# Replacements in a minibinder against an Acinetobacter celticus zinc-binding domain

The target, from a zinc-binding domain-containing protein of Acinetobacter celticus: MPSKVNKVDQPSKYIETELGKEKLCIECNEYWPLDDEFWSHRIVALVGGNTSKRYESVCKSCYDIRYRPNRTKTKNRIKSAYEKRAVI

The starting 75-residue minibinder: QSIIYDFMKNFRELQRRNPEEAAEFMEEFRRLLKRYYRRRARAAAGDEGDEEYLEALERLRRLLERLRAAIRAAQ

Binder helices 1 and 2 meet a site that combines hydrophobic target residues (L19, W32, F38, I65) with acidic ones (E22, E27, E30, D35, E37, D64). All structures and binding outcomes here are computed, not measured. Each design is compared with the parent, the best design up to that point, and residues belong to the binder unless marked as the target's.

## Q15L and P19L

With the starting parent as the baseline, Q15L and P19L sharply lower predicted affinity. The design has no reliable pose. In the parent, Q15 in helix 1 hydrogen-bonds to target E30 and lies against target I78, while P19 in helix 2 only grazes target K84. Leucine cannot make that hydrogen bond, though replacing proline may also disturb the fold.

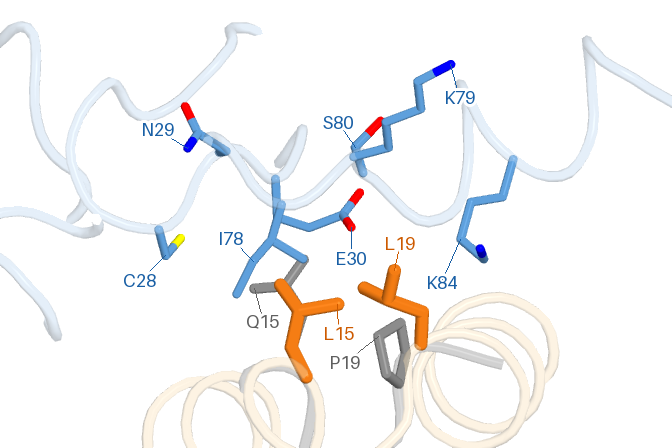
Q15L and P19L on the parent's pose near target E30, I78 and K84, with old side chains gray, new ones orange and target residues blue. Dashes in these pictures mark polar contacts in a single prediction; the text counts only contacts that most of the models share.

## Y5N, F7L, E20A and A23K

Modelling Y5N, F7L, E20A and A23K suggests much poorer binding, with no dependable placement. In the parent's helix 1, Y5 rests on target K60 and S61 and hydrogen-bonds to target D64, and F7 meets target W32. Positions 20 and 23 hardly reach the target, so losing the two rings is the likelier cause.

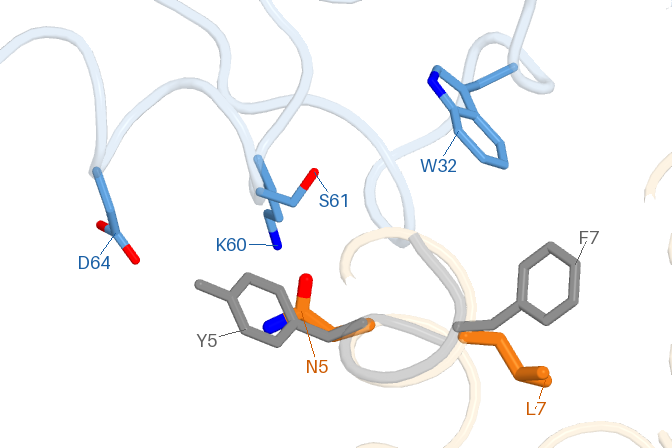
Y5N and F7L on the parent's pose, with target W32, K60, S61 and D64.

## F29L and R30E

The predicted effect of F29L and R30E is strongly negative, and the pose is uncertain. In the parent's helix 2, F29 lies against target W32 and F38, and R30 forms salt bridges with target E22 and E30. Glutamate would face like charges there, and leucine offers the target's rings less surface.

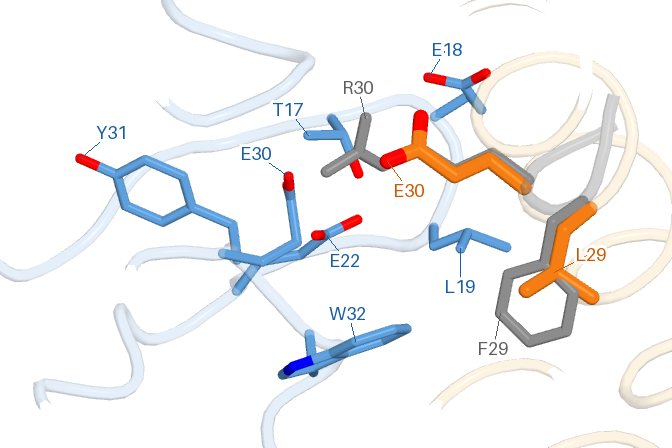
R30E and F29L on the parent's pose, with target L19, E22, E30 and W32.

## K34L and L57E

It seems that K34L and L57E favor predicted binding, and this design becomes the parent. Position 34 in helix 2 contacts target E18 and L19 before and after, but leucine plausibly suits the nonpolar L19 better. Position 57 in helix 3 stays off the interface, so any contribution is probably indirect. Elsewhere, Q15 gains a hydrogen bond to the target C28 backbone and R30 loses its bridge to target E30.

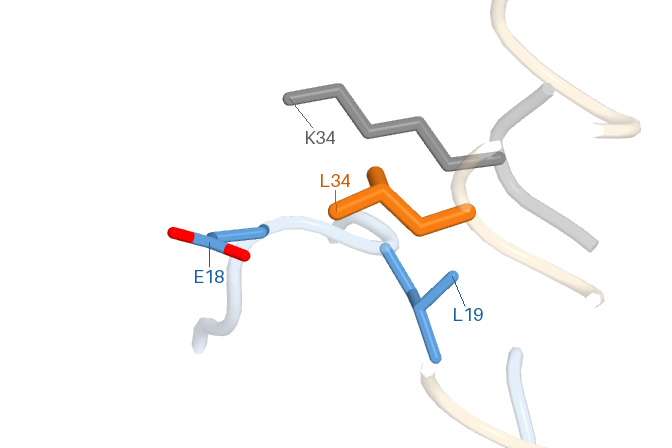
K34L beside target E18 and L19.

## F29E and R40E

Against the parent, F29E and R40E are predicted to make a far poorer binder. E29 gives up the phenylalanine's contacts with target W32 and F38, as expected of a charge facing aromatic rings. Position 40 has no lasting target contact in either design, which points toward position 29.

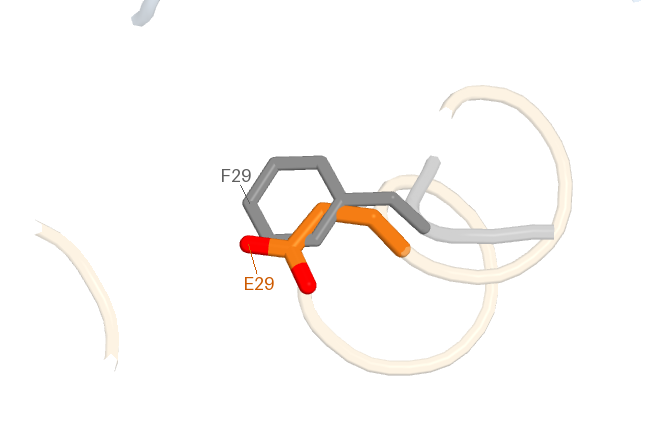
F29E, with the parent laid onto the new pose and no target residue close enough to draw.

## K9F, R12L, F29L and R30Y

With K9F, R12L, F29L and R30Y, computed target engagement falls steeply and the pose shifts. In helix 1, F9 reaches target K75, and L12 exchanges a salt bridge with target E27 for packing around target C28, S61 and C62. L29 only brushes target W32, while Y30 keeps target L19 but loses the bonds to target E22 and the Y31 backbone. The weakened hold of helix 2 may explain the drop.

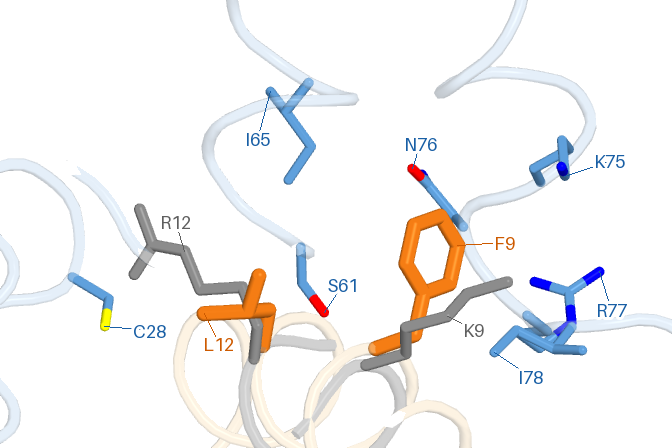
R12L and K9F near target C28, S61, I65 and K75, with the parent laid onto the new pose.

## F29V and R40H

F29V and R40H greatly lower predicted affinity, leaving no trustworthy pose. Valine is hydrophobic but probably too short to span target W32 and F38 as F29 does, and the parent's R40 holds no steady contact. Leucine, glutamate and valine at 29 all accompany large losses, although none is tested alone.

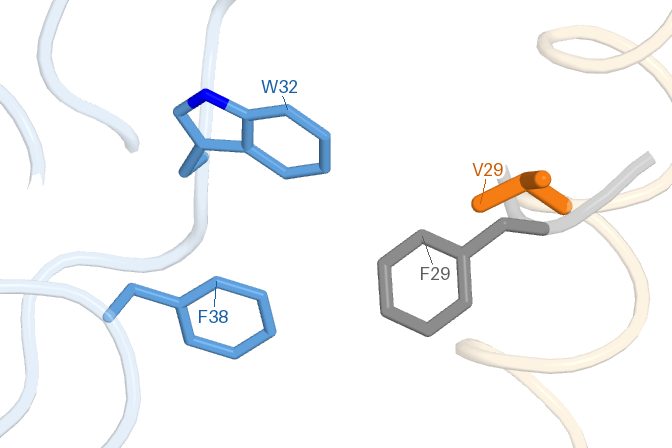
F29V beside target W32 and F38.

## F7R and Y37Q

Modelling F7R and Y37Q suggests far weaker binding and yields no settled pose. The parent's F7 rests on target W32, and Y37 in helix 2 both contacts target L19 and hydrogen-bonds to target D35. Flexible polar side chains presumably replace this ring packing poorly, but the two effects cannot be separated.

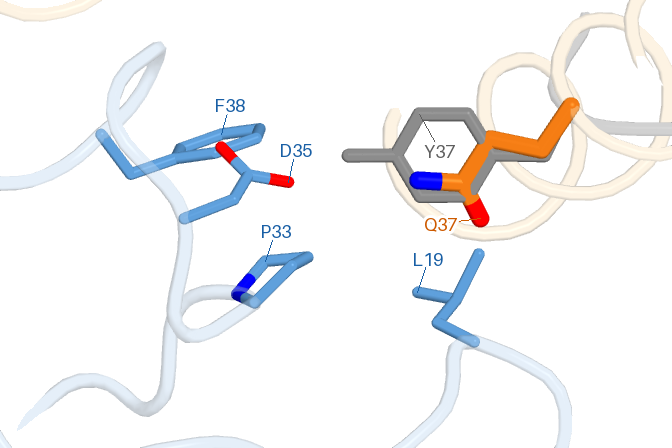
Y37Q on the parent's pose, with target L19, P33, D35 and F38.

## K9I and R12L

The predicted effect of K9I and R12L is positive, and both pass into the parent. K9 only skims target S61, whereas I9 packs against target S61, I65 and T72. L12 gives up the bridge to target E27 and sits on target C28 and S61. Added nonpolar packing appears to outweigh the lost charge pair, so R12L is unlikely to explain the earlier steep drop by itself.

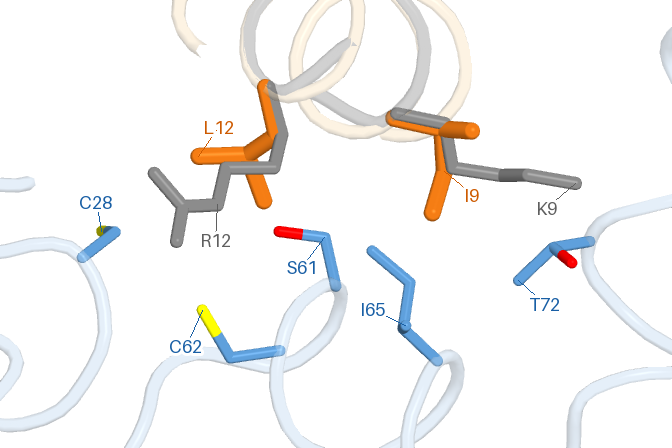
R12L and K9I near target C28, S61, I65 and T72, with the parent laid onto the new pose.

## S2Y and L33A

It seems that S2Y and L33A are unfavorable to predicted binding. S2, in the N-terminal loop, hydrogen-bonds to target E37, and Y2 finds no stable partner. L33 in helix 2 packs against target L19 and F38, whereas the much smaller A33 scarcely reaches L19. Either loss could account for the decline.

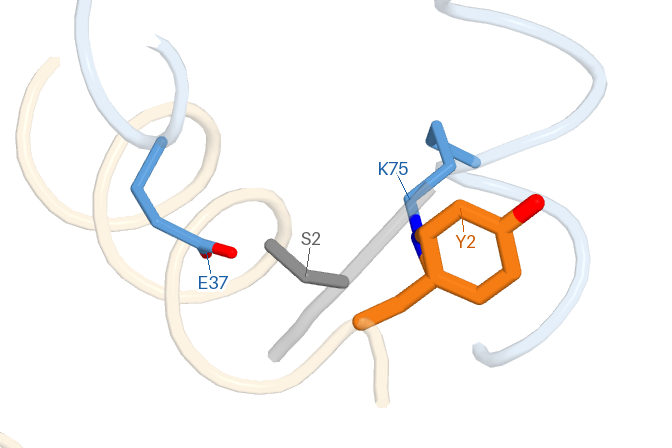
S2Y with target E37 and K75.

## Q1S, I4M, M26K and R61Y

Q1S, I4M, M26K and R61Y are predicted to make a better binder, and all four carry forward. In helix 2, K26 retains methionine's packing on target E30 and W32, and adds a salt bridge to target E30 and a hydrogen bond to the target Y31 backbone. Its long chain and charged tip suit this mixed surface, making it a plausible but unisolated contributor. M4 keeps isoleucine's contacts with target E37 and F38, and positions 1 and 61 remain peripheral.

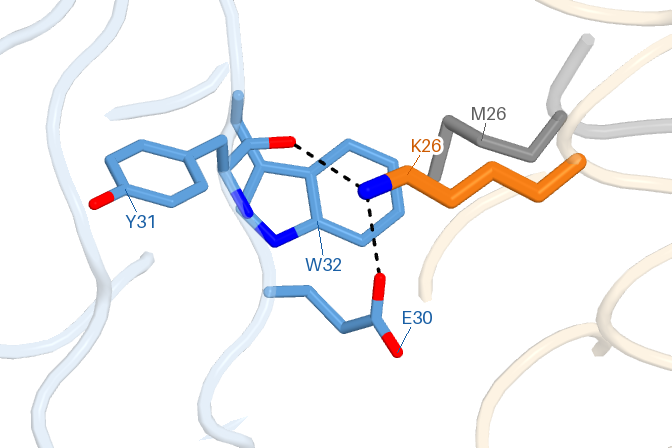
M26K beside target E30, Y31 and W32.

## E13A and Y61Q

With E13A and Y61Q, computed target engagement is comparable to the parent's, so the parent stays. Position 13 in helix 1 is clear of the target either way. In helix 3, Y61 grazes target I78 and S80 and Q61 grazes target Y82, apparently too lightly to matter.

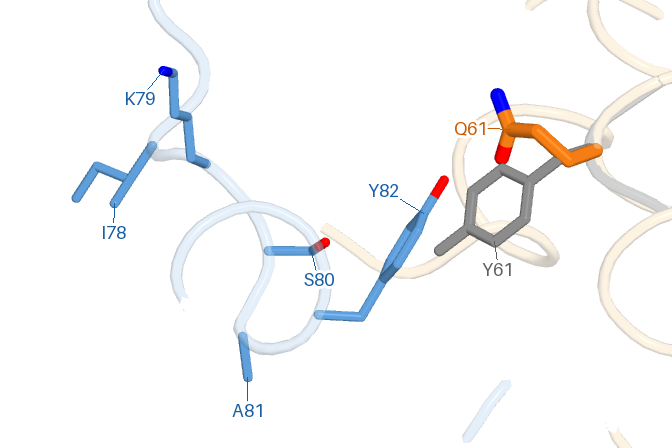
Y61Q near target I78, S80 and Y82.

## E57Q and Y61N

E57Q and Y61N keep predicted affinity near baseline and are not retained. The faint contacts of E57 with target A81 and of Y61 with target I78 and S80 disappear. Neither the charge at 57 nor the ring at 61 seems necessary.

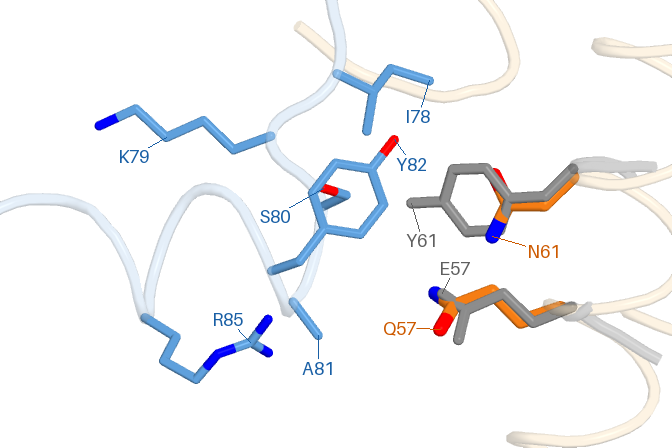
Y61N and E57Q near target I78, S80, A81 and Y82.

## F11L and E65D

Modelling F11L and E65D suggests poorer binding. F11 in helix 1 covers target E30 and W32, but L11 reaches only W32, and nearby F7 loses its hold on that tryptophan. Position 65 makes no steady contact, so thinner aromatic packing is the likelier cause, despite a new bridge from E58 to target R85.

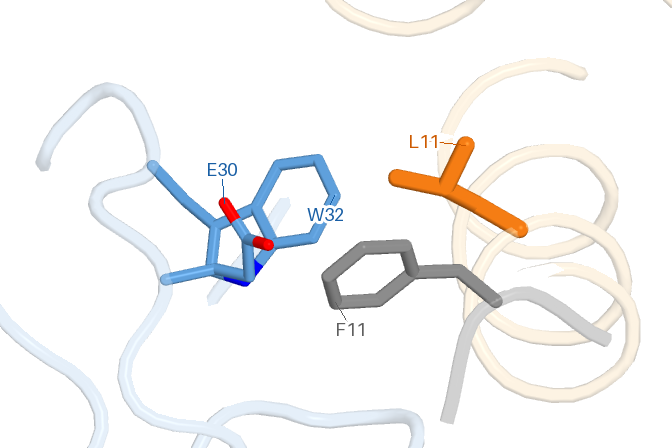
F11L beside target E30 and W32.

## L54V and E65R

The predicted effect of L54V and E65R is roughly neutral, and the parent stands. In helix 3, V54 loses leucine's contact with target Y82, while R65 gains packing and a salt bridge with target E83. The changes may cancel, or both may matter little.

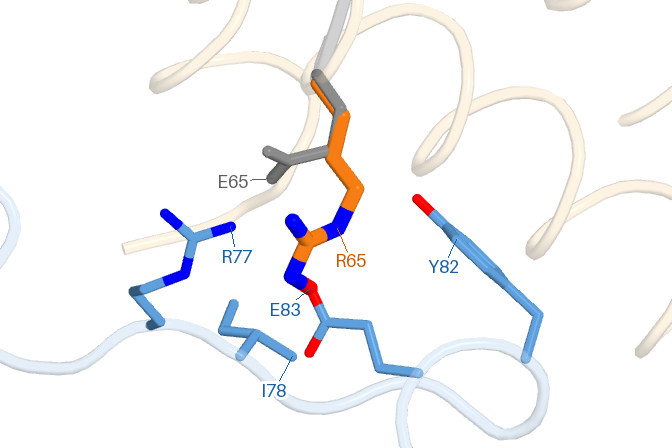
E65R near target Y82 and E83.

## K26P and R30K

It seems that K26P and R30K weaken predicted binding. P26 still touches target E30 but loses the salt bridge to it, along with the contacts to target W32 and the Y31 backbone. K30 takes over those interactions while keeping target L19 and E22, yet this evidently falls short. Proline may also distort helix 2, where Y37 loses its bond to target D35.

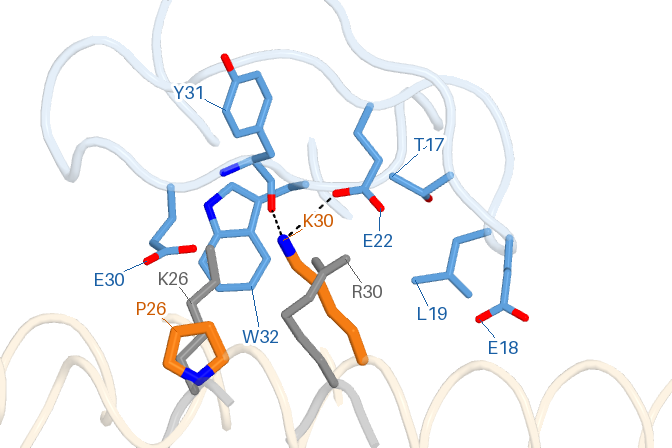
R30K and K26P with target L19, E22, E30, Y31 and W32.

## M4I, I9R, L32K and E57L

Against the parent, M4I, I9R, L32K and E57L are predicted to make a poorer binder. R9 keeps target S61 and T72 and bonds to the T72 backbone, but both it and L12 lose target I65. I4 preserves methionine's contacts, K32 stays off the interface, and L57 settles against target A81. Uncovering target I65 is one plausible cause, and the Y37 bond to target D35 also goes.

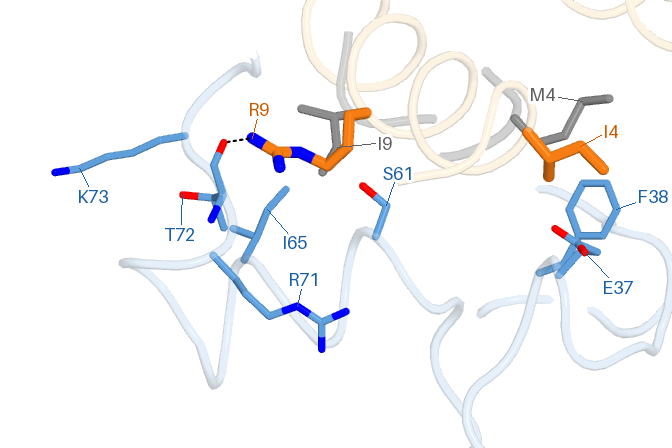
I9R and M4I with target E37, F38, S61, I65 and T72.

## The resulting design and the target's preferences

The best design carries Q1S, I4M, K9I, R12L, M26K, K34L, L57E and R61Y. It has a confidently modelled interface and is predicted to bind far better than the start.

Its sequence: SSIMYDFMINFLELQRRNPEEAAEFKEEFRRLLLRYYRRRARAAAGDEGDEEYLEAEERLYRLLERLRAAIRAAQ

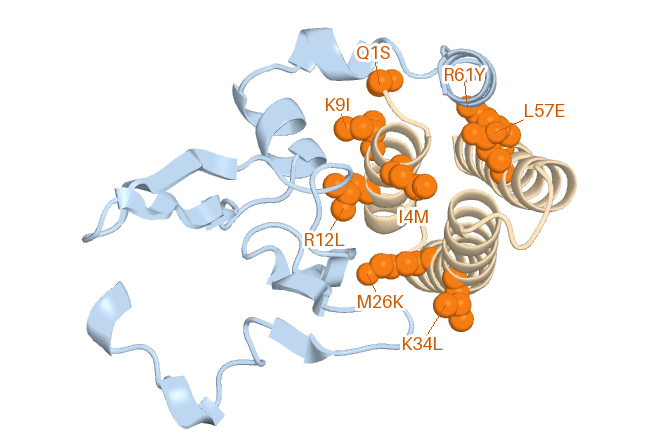
The whole final complex, with the target pale blue, the binder pale orange and side chains that differ from the start as orange spheres.

The predictions favor large hydrophobic side chains over target W32 and F38: phenylalanine at 7, 11 and especially 29, alongside M4, the untested M8, and L33. They also favor aliphatic residues at 9 and 12 near target I65, and leucine at 34 against target L19.

Around this core, the modelled interface pairs hydrogen-bond donors and positive charges with the target's acids: Q15 and K26 with target E30, R30 with target E22, Y5 with target D64, Y37 with target D35, and S2 with target E37. Position 13 and the helix 3 positions 54, 57, 61 and 65 look more tolerant.

The predictions argue against shrinking or charging the aromatic positions, an acid at 30, proline at 26 and a long charged residue at 9. Because every design combines replacements, each single-position preference remains an inference.